Designing a minibinder against a PTS EIIB domain

The target is a PTS EIIB type-2 domain-containing protein from the Terrabacteria group.

Target sequence: MTSIHGGSIRKVVVACDAGMGSSVMLASQLRRELRGAPVIVEHHSIATIPDDADVVLCQLGLAGRARAGAPGSVVVGFRMFLGDPAVARVVAAVKQGGVVFGTPGS

Starting binder sequence: SNFSYKQYKGLSKEEKEEFRKELIKNAFQMMDMLKEFMKEGELDDDFKELVRAFKRMYDFMVENGYVEHMEKFREFVKLL

In silico complex, binder last:
Amino acid sequence: MTSIHGGSIRKVVVACDAGMGSSVMLASQLRRELRGAPVIVEHHSIATIPDDADVVLCQLGLAGRARAGAPGSVVVGFRMFLGDPAVARVVAAVKQGGVVFGTPGS
Amino acid sequence: SNFSYKQYKGLSKEEKEEFRKELIKNAFQMMDMLKEFMKEGELDDDFKELVRAFKRMYDFMVENGYVEHMEKFREFVKLL
């Protein structure tokens, strides 16, 4: 999937390889920023991304694997776990509307 | 820099050093987030999950002989 309207986003998944606690950190921050929105935030390994994820957030180097494992999701790659503009655009789309585009192919 | 704890033992010396730098950076970021939860008094399930993640990260550092900053992380763990 290549794009989704923010009003259609119900589940955001932070996906990473297991370890380092980075996905737990980002998921926690997203839940705080999206408090009150009708959106569920989960964190999973790349191998276990649920098939009902509307948006998958992962580091850019993992985006290809995330697309392969989650073909029905819009995959958004980020560089920084805190303060990344791509993550901020997903938050803004959920809160204010707009279209989220997936990060271009690997 | 996307290495997991499971892959650590197979890493080269250079890869282990990059892993160490990234892990220490994550530990400081997670410590800062935990301090915010504690300051605001929001000790909910998100907080508890982050505590478990930090303690696992700390245990990994101890098991693998990390030295730099470890006294600071050890003192912080005592507060959790």
């Amino acid at each position: 999937m290549t794009s989704i309207h923010g009003g259609s986003i119900r589940k955001v998944v932070v996906a990473c390889d297991a370890g380092m606690g980075s996905s737990v950190m980002l998921a926690s921050q997203l839940r705080r920023e999206l408090r009150g929105a009708p959106v569920i935030v989960e964190h999973h390994s790349i191998a276990t991304i649920p098939d009902d994820a509307d948006v998958v957030l992962c580091q850019l180097g993992l985006a290809g694997r995330a697309r392969a494992g989650a073909p029905g999701s819009v995959v958004v790659g980020f560089r920084m776990f805190l303060g990344d503009p791509a993550v901020a655009r997903v938050v803004a789309a959920v809160k204010q509307g707009g279209v989220v585009f997936g990060t271009p192919g690997s | 820099s996307n290495f997991s704890y499971k892959q650590y033992k197979g890493l080269s010396k250079e890869e282990k050093e990059e892993f160490r730098k990234e892990l220490i950076k994550n530990a400081f970021q997670m410590m800062d987030m935990l301090k915010e939860f504690m300051k605001e008094g929001e000790l909910d399930d998100d907080f508890k999950e982050l505590v478990r993640a930090f303690k696992r990260m700390y245990d990994f550092m101890v098991e693998n002989g990390y030295v730099e900053h470890m006294e600071k992380f050890r003192e912080f763990v005592k507060l959790l």

All structures and binding effects here are computed predictions, not experimental findings.

Round 1. What does F3L/Y5N/Q29R do to the starting binder?

Result: It is predicted to impair binding. In the binder's first helix, Tyr5 rests against target Gly19 and Met20, a contact the smaller Asn cannot hold. Binder Arg29 trades target Met25 for Phe81, and Leu3 only grazes the surface. Lost methionine packing may be the cost, but the edits cannot be separated. The starting design remains the baseline.

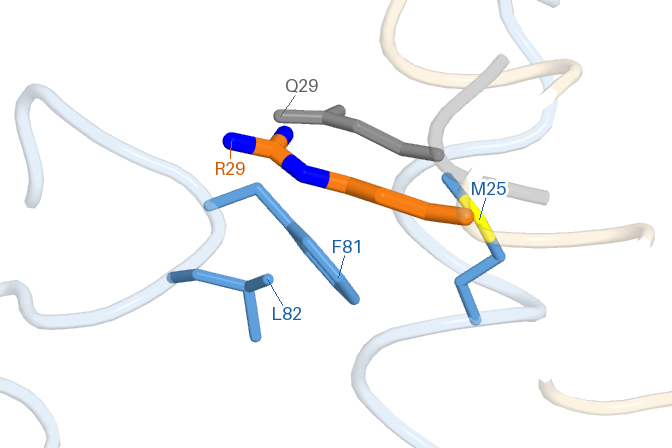
Q29R near target Met25, Phe81 and Leu82, with the old side chain gray, the new one orange and target residues blue. Each close-up shows one of several predicted models, with close polar atoms joined by dashes; the discussion ignores those that don't recur across predictions.

Round 2. How does F37R, in the binder's second helix, fare?

Result: The modelled interaction gets stronger. Phe37 hardly reaches target Ser28 and Arg32, whereas Arg37 hydrogen-bonds to the side chain and backbone of Ser28 and lies against Arg32. Binder Leu50 also gains contact with Ser28. These gains seem to outweigh having two positive charges close together. F37R joins the baseline.

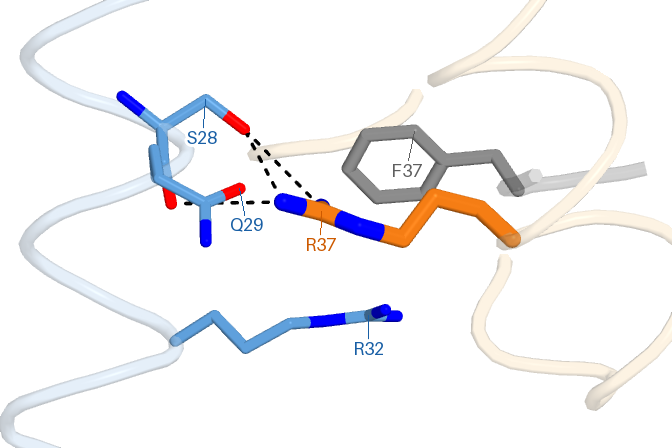
F37R with target Ser28, Gln29 and Arg32.

Round 3. What about F3Y, in the binder's opening loop?

Result: The design is predicted to bind better, and F3Y is kept. The edit adds a hydroxyl, but Phe3 only brushes target Asp17 and Tyr3 only brushes target Ala18, Gly19 and Met20. The contacts do not explain the gain.

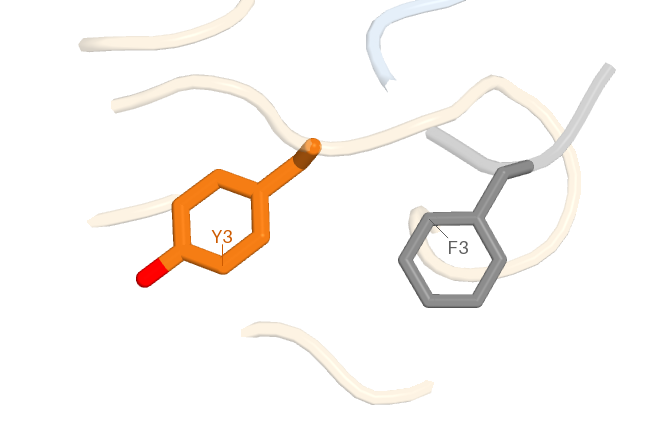
F3Y, with the old binder laid onto the new pose and no target residue close enough to draw.

Round 4. What happens with N26L/M30A/H69N?

Result: Predicted binding is about the same, so the baseline stays. In the second helix, binder Leu26 replaces the hydrogen bonds of Asn26 to target Ser22 and the Met20 backbone with packing on those residues. Binder Ala30 keeps target Met25 but loses Gly21, and position 69 has no lasting contact either way. Gains and losses may cancel.

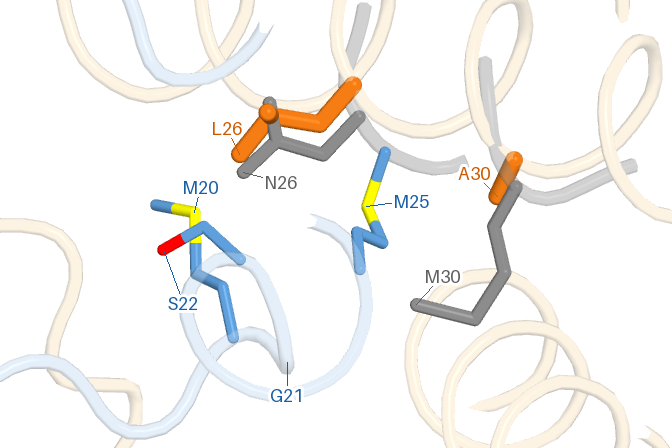
N26L/M30A with target Met20, Gly21, Ser22 and Met25.

Round 5. And M30A by itself?

Result: Again the prediction hardly moves, and the edit is not kept. Binder Ala30 still touches target Met25, so the longer methionine's reach to target Gly21 appears dispensable.

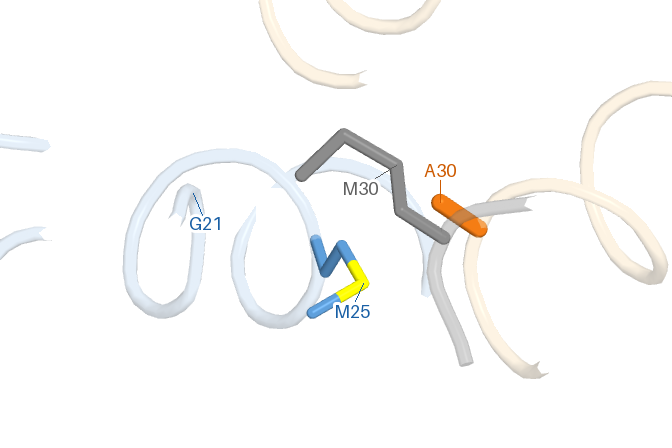
M30A with target Gly21 and Met25.

Round 6. How does F19V/E22D/E49D compare with the baseline?

Result: It comes out behind in the prediction and is dropped. All three side chains shrink. Binder Val19 still meets target Met20, but Asp22 does not. In the third helix, Asp49 gives up the salt bridge of Glu49 to target Arg31 and its hydrogen bond to His43. Aspartate keeps the charge but probably lacks the reach.

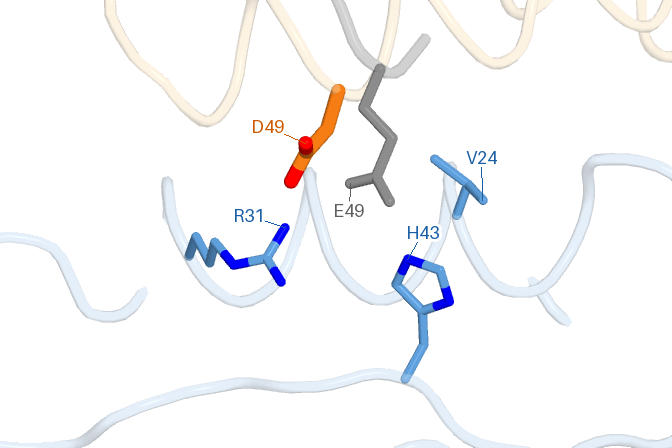
E49D with target Val24, Arg31 and His43.

Round 7. What is the effect of F19I/M33Y/E42D?

Result: The design is far less likely to bind, by the model, and the baseline stands. Binder Tyr33 keeps target Met25 and adds hydrogen bonds to target Ser28 and Gln29. However, binder Ile19 and Glu22 lose target Met20, and Asp42, in a loop, pairs only with target Arg32, where Glu42 also reaches Arg35. Any of the edits could be responsible.

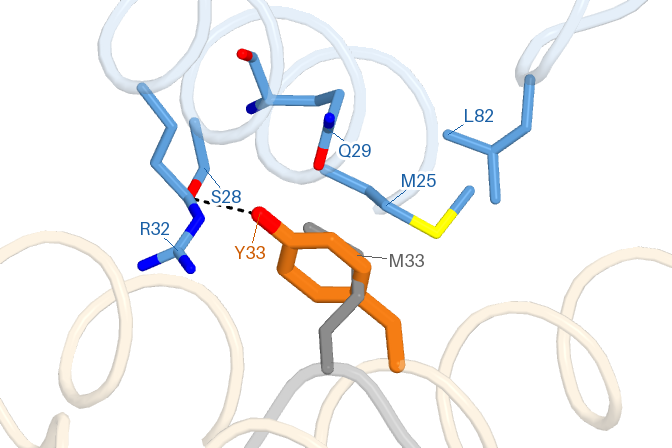
M33Y with target Met25, Ser28, Gln29, Arg32 and Leu82.

Round 8. What does A53I do in the binder's third helix?

Result: The modelled interaction gets weaker, and the edit is set aside. Like alanine, Ile53 sits on target Val24. Elsewhere, binder Met57 gains target Met20, but binder Tyr5 loses target Gly19 and binder Asn26 loses its hydrogen bond to the Met20 backbone. With these neighbours, the added bulk may nudge the target's loop out of position.

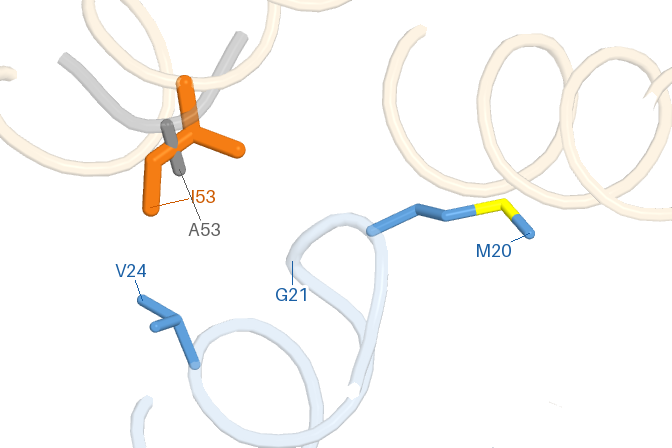
A53I with target Met20, Gly21 and Val24.

Round 9. How does L50Q, one turn away, fare?

Result: It is predicted to impair binding severely and is dropped. Binder Leu50 lies against Val24, Met25 and Ser28 on a target helix. With glutamine the model finds no reliable placement, so there are no new contacts to read. A polar amide probably suits this largely hydrophobic patch poorly.

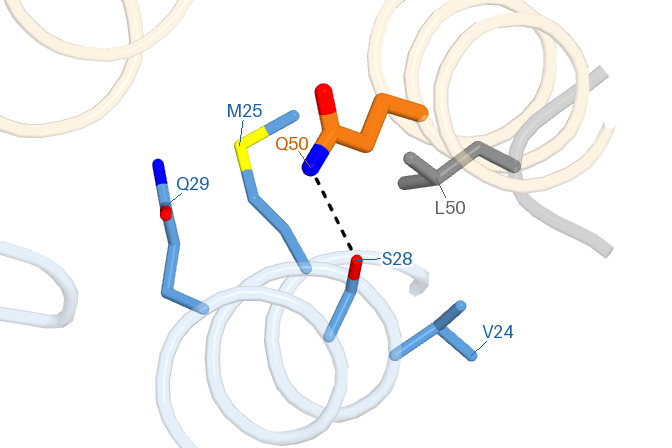
L50Q with target Val24, Met25, Ser28 and Gln29.

Round 10. What happens when N26L/M30A/A53I are combined?

Result: The design comes out ahead in the prediction, and all three edits enter the baseline. Binder Leu26 rests on target Met20 and Ser22, Ala30 on target Met25, and Ile53 on target Val24 and now Gly21, which binder Met30 previously covered. Trimming position 30 may make room for isoleucine, while Leu26 has no side-chain hydrogen bonds to disturb. Since A53I alone falls behind and the other two edits bring no gain in round 4, the benefit seems to lie in the combination.

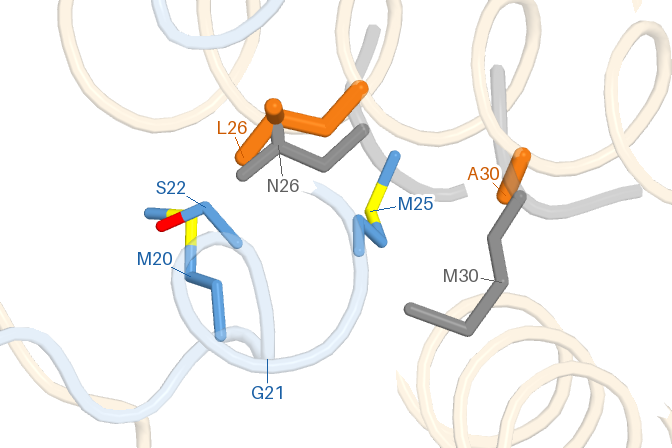
N26L/M30A with target Met20, Gly21, Ser22 and Met25.

Round 11. What does A30V/E36K/E42S do?

Result: The design is predicted to bind far worse and is not kept. Binder Glu36 forms a salt bridge with target Arg32, and Glu42 with Arg32 and Arg35. Neither the positive Lys36 nor the short, neutral Ser42 can replace them. Binder Val30 still meets target Met25, though binder Leu50 loses it. The missing charge pairs are a likely cause, but crowding by valine may contribute.

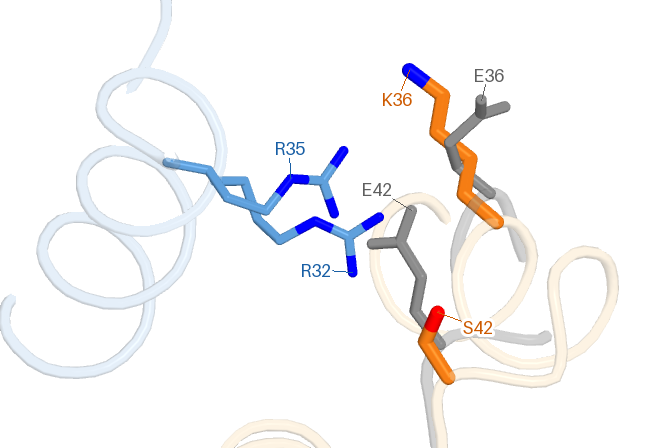
E42S/E36K with target Arg32 and Arg35.

Round 12. What if R37F restores the original residue?

Result: The modelled interaction gets much weaker, so Arg37 stays. Binder Phe37 lies against target Arg32 and removes the like-charge pairing, and binder Glu40 gains a salt bridge there. But the hydrogen bond to the target's Ser28 backbone goes, as does binder Leu50's contact with Ser28. This mirrors round 2 and suggests that holding Ser28 matters more.

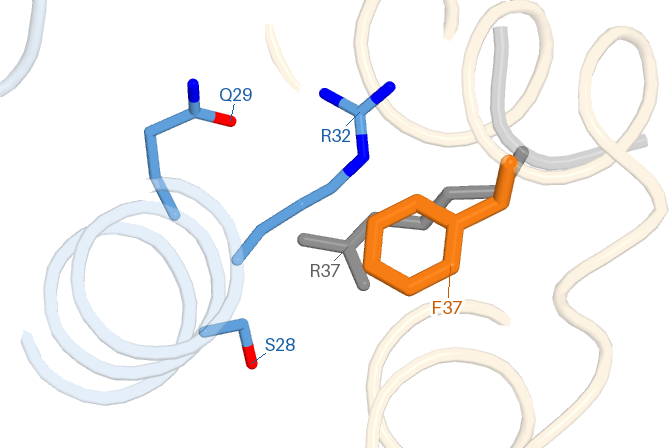
R37F with target Ser28, Gln29 and Arg32.

Round 13. How does L26V/L50I/I53F fare?

Result: It falls far behind in the prediction and is dropped. Binder Phe53 spreads over target Met20, Gly21, Ser22, Val24 and Met25, but binder Val26 loses Ser22 and Ile50 loses Met25. All remain hydrophobic, so shape is the likely problem: the ring may be too large, or the beta-branched residues poor substitutes for leucine.

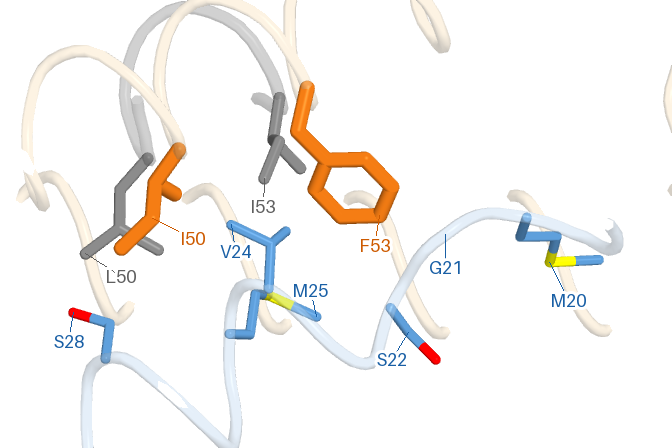
I53F/L50I with target Met20, Gly21, Ser22, Val24, Met25 and Ser28.

Round 14. What is the effect of L26F/D46W/E49L?

Result: Binding is much less likely, by the model, and the baseline holds. Binder Phe26 additionally reaches target Phe81, and Leu49 adds target His43. In the third helix, Trp46 covers target Ala27, Ser28, Arg31 and His43, but sacrifices the salt bridge of Asp46 to Arg31. Broader packing may be a poor trade for two acids beside an arginine, though no edit is isolated.

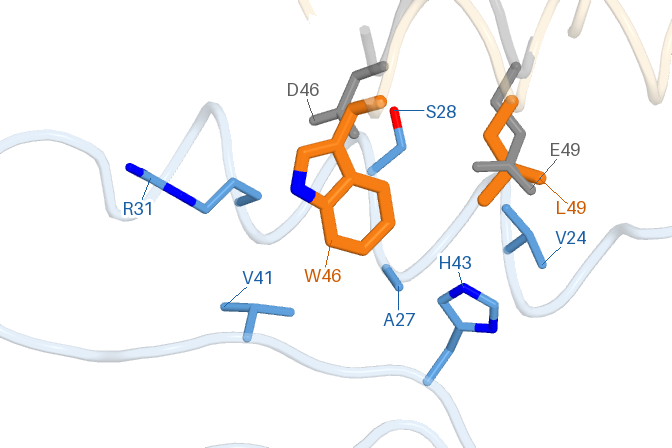
D46W/E49L with target Val24, Ala27, Ser28, Arg31, Val41 and His43.

Round 15. What about L26Q/D46F/L50A?

Result: It is predicted to impair binding sharply and is discarded. No dependable pose emerges. The edits put a polar group where binder Leu26 meets target Met20, remove the acid paired with target Arg31, and cut back the leucine on target Met25. As in rounds 9 and 13, replacing binder Leu50 accompanies a large drop, although here it may share the blame.

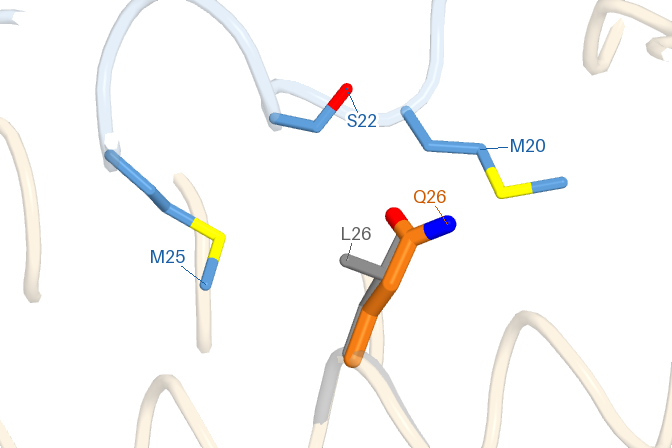
L26Q with target Met20, Ser22 and Met25, the variant laid onto the earlier design's pose.

Round 16. What does L34I do in the binder's second helix?

Result: Predicted binding is essentially unchanged, and the baseline stays. Neither Leu34 nor Ile34 makes lasting contact with the target, which probably explains the tolerance.

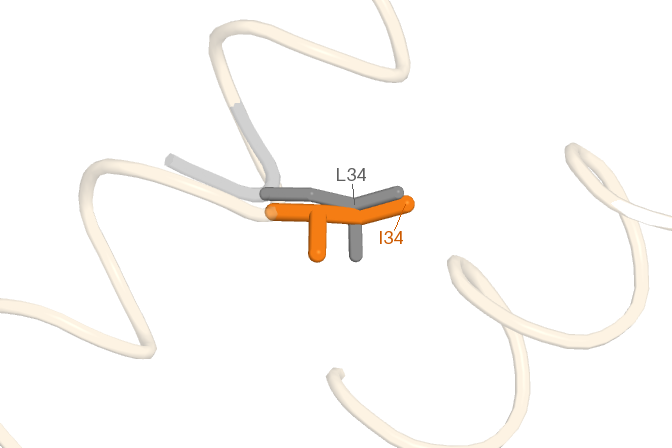
L34I, with no target residue close enough to draw.

The best design is the baseline from round 10, carrying F3Y/N26L/M30A/F37R/A53I. It is predicted to bind far better than the start, and the model is confident of its interface.

Final binder sequence: SNYSYKQYKGLSKEEKEEFRKELIKLAFQAMDMLKERMKEGELDDDFKELVRIFKRMYDFMVENGYVEHMEKFREFVKLL

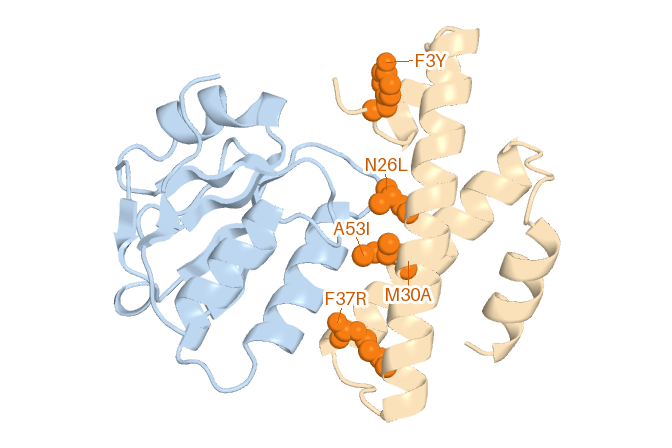
The final complex, with the target pale blue, the binder pale orange and side chains that differ from the start as orange spheres.

What does this target want from a binder? The predictions favor a fitted, largely hydrophobic centre. Binder Tyr5, Phe19, Glu22, Leu23 and Leu26 surround target Met20, while binder Ala30, Met33, Leu50 and Ile53 cover target Gly21, Val24 and Met25. Leucine is favored at binder position 50, and isoleucine at 53 when accompanied by Leu26 and a small residue at 30. Tyr3 is also preferred, for reasons the contacts leave open.

At the polar edge, the predictions favor binder Arg37 hydrogen-bonding to target Ser28, and acids facing the target's arginines: binder Asp46 for Arg31, Glu36 for Arg32, and Glu42 for Arg32 and Arg35. They argue against a polar residue at binder position 50 and phenylalanine at 37. With less certainty, since these edits come in groups, they also argue against removing or shortening the acids, shrinking the side chains around target Met20, and adding large aromatic rings merely to cover more surface.